User: What surface does this minibinder cover on its target, a secreted protein from Paracoccaceae?

Target: MWKAPIAAALAALLFSPAHAADWISEDGFVVHQTGPASFEVPWRGRSAVRDFWCAAGSYVRYELNLPGTTRVYRTSAVPRRSGQAMRFSLSPANAQPTGLAVIGSPKGLRAAHAVTFCDR

Starting binder: SEVERLLRRVIRYFIRIIDTIKLLASGEVKSKAARLHLIRALIRVIRRFLRAIRRFRRALRNEHHHQ

Predicted starting complex, target first:
């Protein structure tokens, strides 16, 4: 009984630093890890939908070091309200439309595809 | 260092070029508008790659002169 709180405390310490770390994209977007396969991109002023996807793709490709074929899913609702972060997951659960007109209707993008929205 | 930062940028642009070519070749993206977007992005990232190489080479020369 008394040993369970110690094990829970050690587990919490092992997980907390990974969830607290911020990553900053080359384009200046911040990415907050929110879980093992989930993250969010905060709104930073006049961000277009494609800027959020640029940040998400870059995070998956360069920080997580996952292949460019890795699918990235938006989990926050469309449309985004001003000031709201955009949320993402590597799982298709609760996937939302991308919000990108040029893409059409598919949910999720390959990370390589998302990174192409960094190129203006 | 400045040299290391610029080298990482060159490598990242190279990876983006390869990834974009693979995406175009995969058949995943079918619509004309989406394919044109990818082709334009590929052209832009190639230009940035070449610029990054020039900046990297310049930084490497400057380091040799100042050591």
């Amino acid at each position: 009984m008394w040993k369970a709180p110690i094990a829970a405390a050690l587990a919490a310490l092992l997980f907390s630093p990974a969830h607290a770390a911020d990553w900053i994209s080359e384009d200046g977007f911040v990415v907050h890890q929110t879980g093992p396969a989930s993250f969010e991109v905060p709104w930073r002023g006049r961000s277009a939908v494609r800027d959020f996807w640029c940040a998400a793709g870059s995070y998956v490709r360069y920080e997580l070091n996952l292949p460019g074929t890795t699918r990235v899913y938006r989990t926050s609702a469309v449309p985004r309200r001003s000031g709201q972060a955009m949320r993402f997951s590597l799982s298709p659960a609760n996937a939302q439309p991308t919000g990108l007109a040029v893409i059409g209707s598919p949910k999720g993008l390959r990370a390589a595809h998302a990174v192409t929205f960094c190129d203006r | 260092s400045e040299v290391e930062r610029l080298l990482r940028r060159v490598i990242r642009y190279f990876i983006r070029i390869i990834d974009t070519i693979k995406l175009l070749a995969s058949g995943e993206v079918k619509s004309k508008a989406a394919r044109l977007h990818l082709i334009r992005a590929l052209i832009r990232v190639i230009r940035r790659f070449l610029r990054a190489i020039r900046r990297f080479r310049r930084a490497l020369r400057n380091e040799h002169h100042h050591q």

Advisor: Two binder helices and their connecting loop cover the target's stretch from Arg110 to Asp119, along with its Glu26, Arg61, Tyr62 and Arg71. All structures and outcomes here are computational predictions, untested by experiment.

User: The starting binder is our incumbent, the best design so far. What does Arg48Leu, in helix 2, do?

Advisor: It is predicted to be beneficial and becomes the incumbent. Arg48 forms a salt bridge with the target's Asp119, which leucine only grazes. The contacts don't explain the gain, but that bridge appears dispensable.

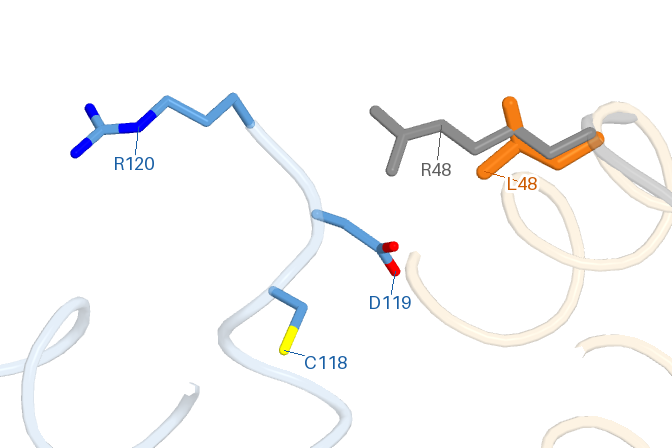
Arg48Leu near target Cys118, Asp119 and Arg120, with the old side chain gray, the new orange and target residues blue. Throughout, dashed lines are the polar contacts of just the one model drawn; the description keeps to bonds found in a majority of the models.

User: How about Arg5Met, Arg16Ala and Glu28Ser together?

Advisor: Predicted affinity decreases sharply, and the binder has no reliable placement. In the incumbent, Arg5 is peripheral, but helix 1's Arg16 pairs with target Asp119, and the loop's Glu28 with target Arg71 and Arg110. Removing those charges is a plausible cause, though no single mutation can be blamed.

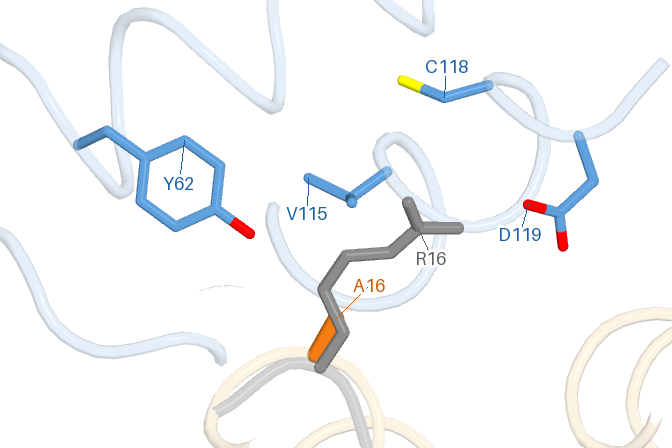
Arg16Ala, overlaid on the earlier pose, near target Tyr62, Val115 and Asp119.

User: And Arg12His, Tyr13Lys and Leu38Ile?

Advisor: The modelled interface improves, and all three carry forward. In helix 1, His12 trades arginine's salt bridge to target Glu26 for a hydrogen bond, stays against target Tyr62 and adds a backbone hydrogen bond with it. Lys13 pairs with Glu26, where tyrosine had no lasting contact. In helix 2, Ile38 reaches target His113 as well as Thr116, and Leu48 settles against target Asp119. The credit belongs to the group.

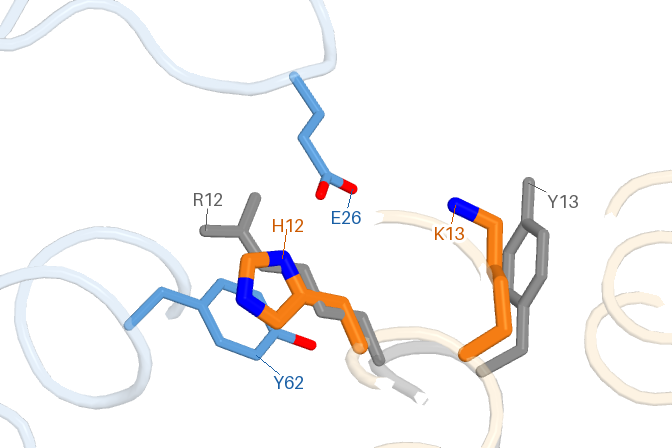
Arg12His and Tyr13Lys beside target Glu26 and Tyr62.

User: What about Ala34Val, in helix 2?

Advisor: It is expected to hurt badly, leaving no dependable pose. Ala34 just brushes the target's Val102 and Ile103. Valine may be too bulky there, and its branched side chain suits a helix less well.

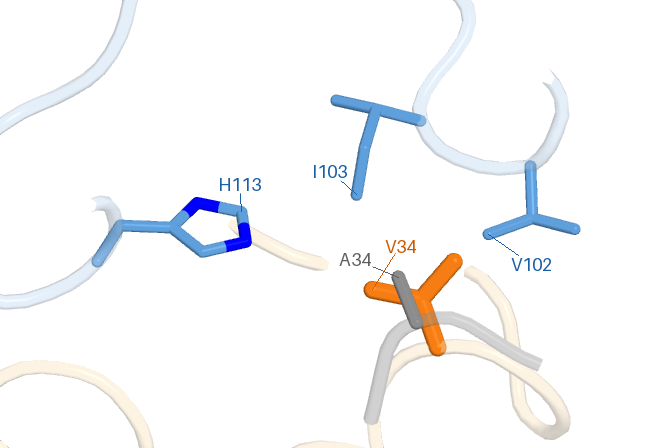
Ala34Val, overlaid on the earlier pose, near target Val102, Ile103 and His113.

User: What happens with Leu48Met?

Advisor: This is predicted to be neutral, so leucine stays. Both flexible methionine and branched leucine rest against target Asp119, suggesting that exact shape matters little.

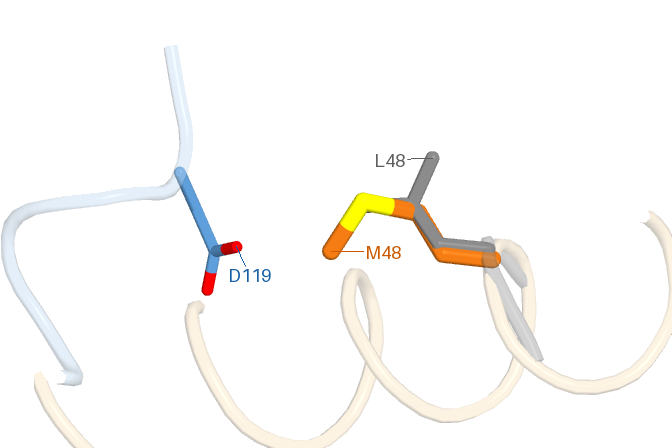
Leu48Met beside target Asp119.

User: And Glu28Ala in the loop?

Advisor: It is predicted to impair binding. Glutamate bridges the target's Arg71 and Arg110, whereas alanine merely skims Arg110, and the binder's Leu48 also loses its contact with target Asp119. This positive patch seems to need an acidic partner.

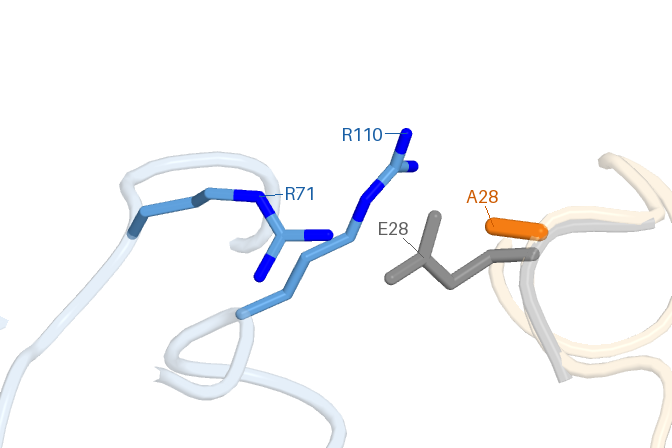
Glu28Ala beside target Arg71 and Arg110.

User: What does Arg44Glu do in helix 2?

Advisor: The modelled interface deteriorates severely, with no trustworthy pose. Arg44 lies along target Asp119 and hydrogen-bonds to the backbone of target Arg120. Glutamate cannot donate that bond and is probably repelled by the aspartate.

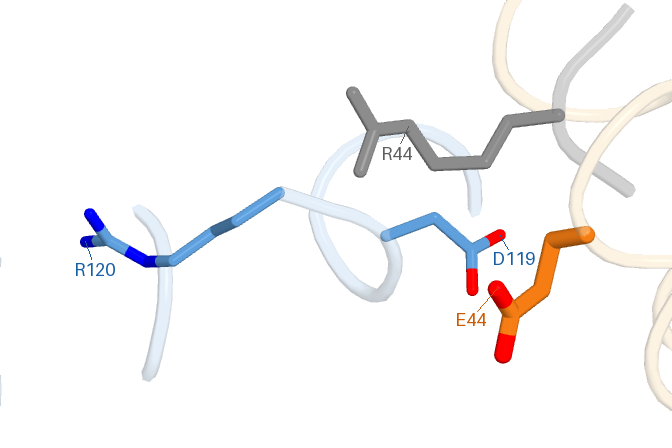
Arg44Glu, overlaid on the earlier pose, near target Asp119 and Arg120.

User: How does a round with Arg16Lys, Leu23Phe and Val29Ala fare?

Advisor: It is predicted to be strongly deleterious, and the binder's position becomes uncertain. Lysine keeps the charge facing target Asp119. Helix 1's Leu23 and the loop's Val29 both lean on target His113, so enlarging one and shrinking the other may spoil that fit, but the effects cannot be separated.

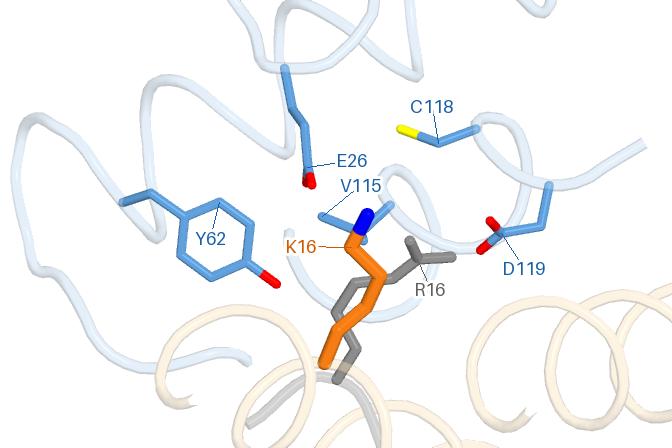
Arg16Lys near target Tyr62, Val115 and Asp119.

User: What about Asp19Trp, in helix 1?

Advisor: Predicted affinity decreases greatly. Asp19 pairs with target Arg61 and sits against Ala112. With tryptophan, the binder adopts another pose, in which the ring meets target Gln33, Gly35 and Pro36. Lost charge and added bulk could both dislodge it.

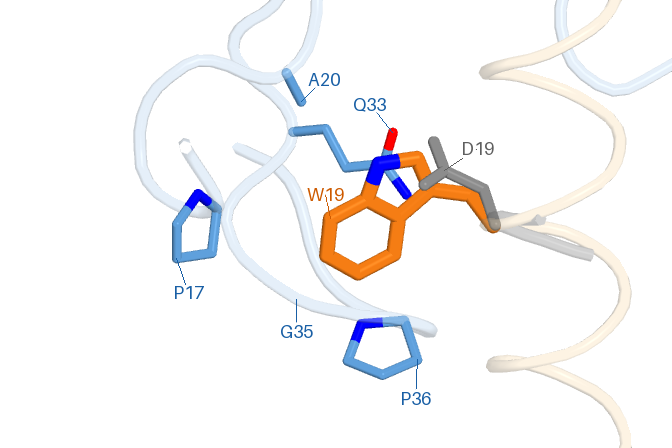
Asp19Trp near target Gln33, Gly35 and Pro36, with the old binder overlaid on the new pose.

User: And Leu48Lys?

Advisor: Predicted affinity is essentially unchanged, and leucine remains. Lysine replaces simple contact with a salt bridge to target Asp119 and a hydrogen bond to the backbone of target Cys118. The cost of ordering and desolvating it may offset those bonds. Charge alone therefore seems not to explain arginine's poorer showing here.

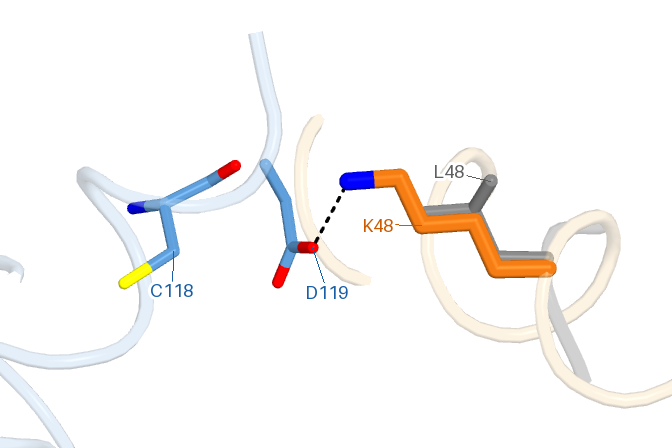
Leu48Lys beside target Cys118 and Asp119.

User: What comes of His12Asn, Arg16Gln and Ile38Leu?

Advisor: Together they are predicted to be neutral, so the incumbent stands. Asn12 keeps the contacts with target Tyr62 but loses Glu26. Gln16 still touches target Val115 and hydrogen-bonds to Asp119 in place of the salt bridge. Leu38 keeps target Thr116 but loses His113. In this combination, position 16 manages without a charge.

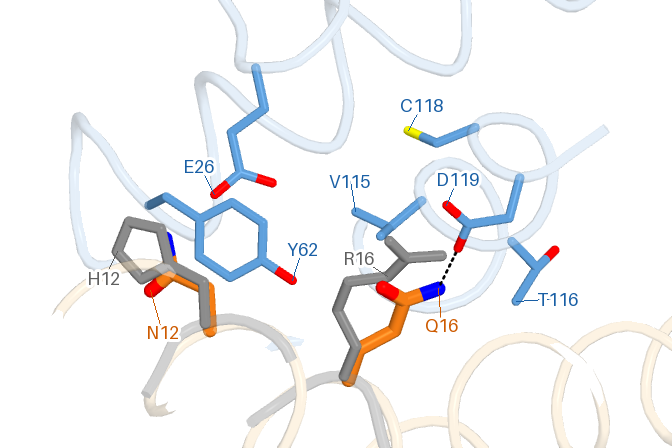
Arg16Gln and His12Asn near target Glu26, Tyr62, Val115 and Asp119.

User: How about Asp19Glu, Leu23Met and Ala41Gly?

Advisor: These are expected to hurt considerably, and no convincing pose emerges. The original residues meet target Arg61, His113 and Thr116, respectively. Glutamate lengthens the acid, methionine reshapes the hydrophobic contact, and glycine removes a methyl group and may loosen helix 2. Any could be responsible.

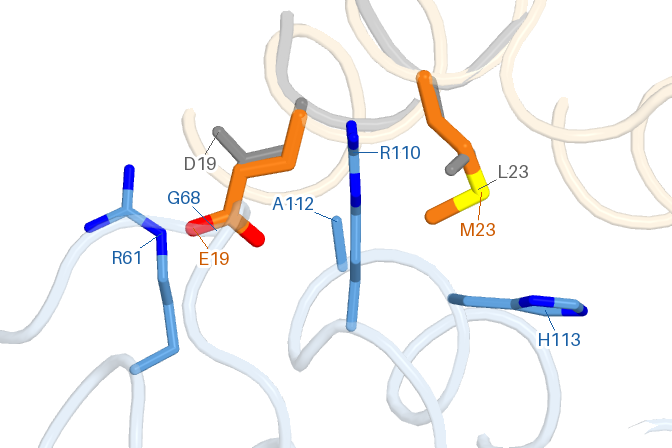
Leu23Met and Asp19Glu, overlaid on the earlier pose, near target Arg61, Ala112 and His113.

User: And Arg9Phe, Arg16Lys and Ala33Pro?

Advisor: The set is predicted to impair binding substantially. Lys16 preserves arginine's contacts with target Val115 and Asp119, while positions 9 and 33 remain in glancing contact with target Glu26 and Val102, respectively. Only the binder's Leu48 slips off target Asp119, which hardly explains so large a drop. Proline might disturb the start of helix 2.

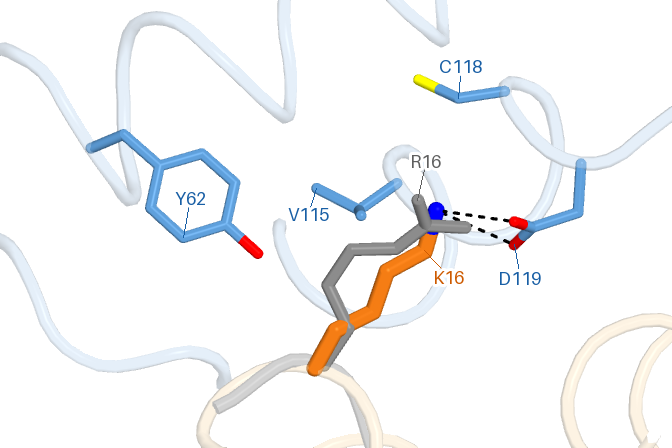
Arg16Lys beside target Tyr62, Val115 and Asp119.

User: What does Ala33His do alone?

Advisor: It is predicted to be highly deleterious, with no credible docking. Ala33 only grazes target Val102, so there is little contact to lose. A ring may simply not fit.

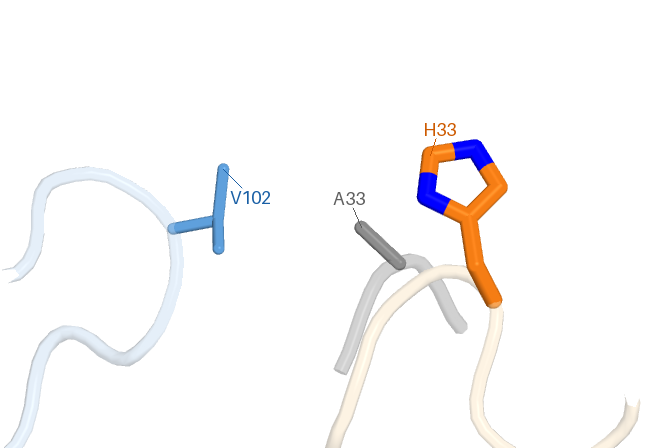
Ala33His, overlaid on the earlier pose, near target Val102.

User: What about Arg9Met, Thr20Met and Ala33Gly?

Advisor: Predicted affinity decreases. In helix 1, Met20 turns a faint contact with target Thr116 into a firm one, and Met9 loses touch with target Glu26. Gly33 still brushes target Val102. Meanwhile, the binder's Ile38 comes off Thr116 and Leu48 off target Asp119. Methionine may displace helix 2, though glycine could also unsettle it.

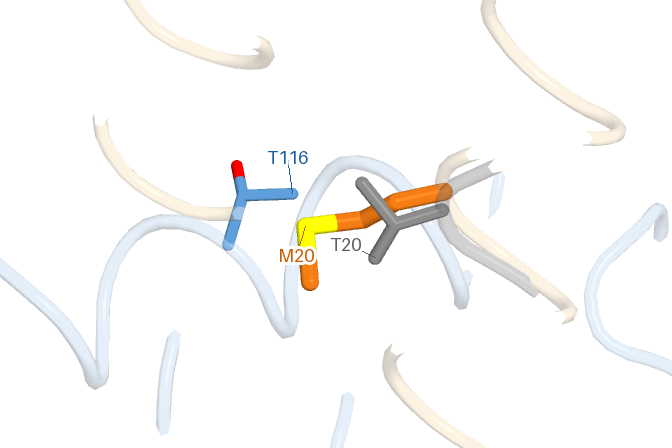
Thr20Met beside target Thr116.

User: How does Ile15Phe fare in helix 1?

Advisor: The modelled interface deteriorates. Isoleucine nestles against target Arg61, whereas phenylalanine only skims Arg61 and Tyr62, and the binder's His12 loses its backbone hydrogen bond with Tyr62. The rigid ring apparently fits less snugly.

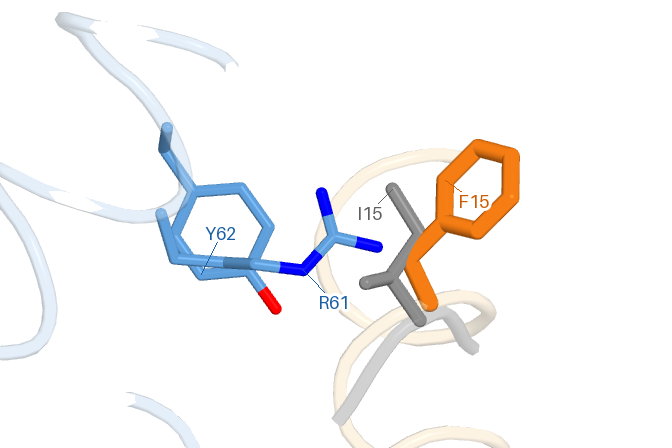
Ile15Phe beside target Arg61 and Tyr62.

User: And Ala34Ile?

Advisor: It is expected to hurt a great deal. Isoleucine makes fuller contact with target Val102 and Ile103, but the binder's Val29 leaves target His113, and Leu48 leaves target Asp119. As with valine, a larger branched residue seems to disrupt the wider fit.

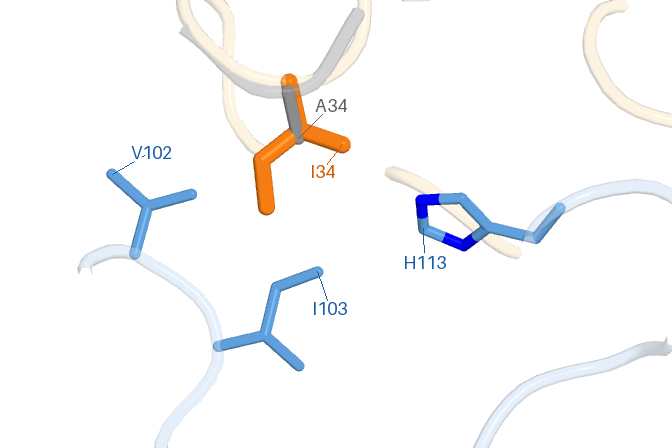
Ala34Ile near target Val102, Ile103 and His113.

User: Which design comes out best, and what does this target want?

Advisor: The best carries Arg12His, Tyr13Lys, Leu38Ile and Arg48Leu. It has a confidently modelled interface and is predicted to bind far better than the start.

Final binder: SEVERLLRRVIHKFIRIIDTIKLLASGEVKSKAARLHIIRALIRVIRLFLRAIRRFRRALRNEHHHQ

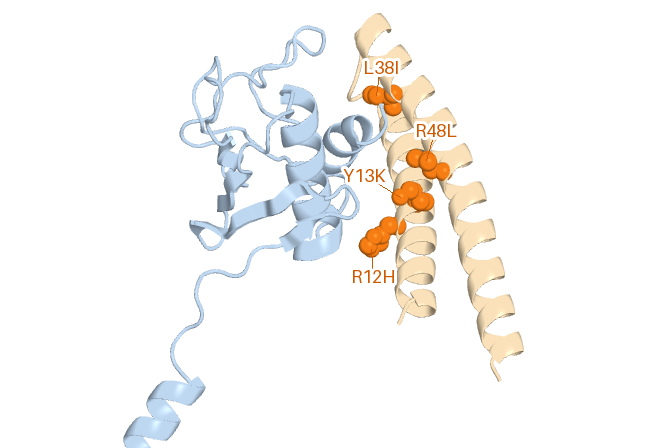
The final complex, with the target pale blue, the binder pale orange and side chains that differ from the start as orange spheres.

The predictions favor acids at binder positions 19 and 28, facing the target's Arg61 and its Arg71 and Arg110, and arginine at 44, beside target Asp119. His12 and Lys13 suit target Glu26 and Tyr62, while position 16 appears to need a long hydrogen-bond donor for Asp119. Those three positions were only changed in groups.

The favored design also sets aliphatic residues against the target: Ile15 on Arg61, Leu23, Val29 and Ile38 around His113, and Ala41 on Thr116, which the binder's His37 hydrogen-bonds. Position 48 accepts leucine, methionine or lysine.

The predictions disfavor an acid at 44, removing the acid at 28, aromatic rings at 15 and 19, and replacing the small alanines at 33 and 34, even when a larger side chain gains contacts of its own.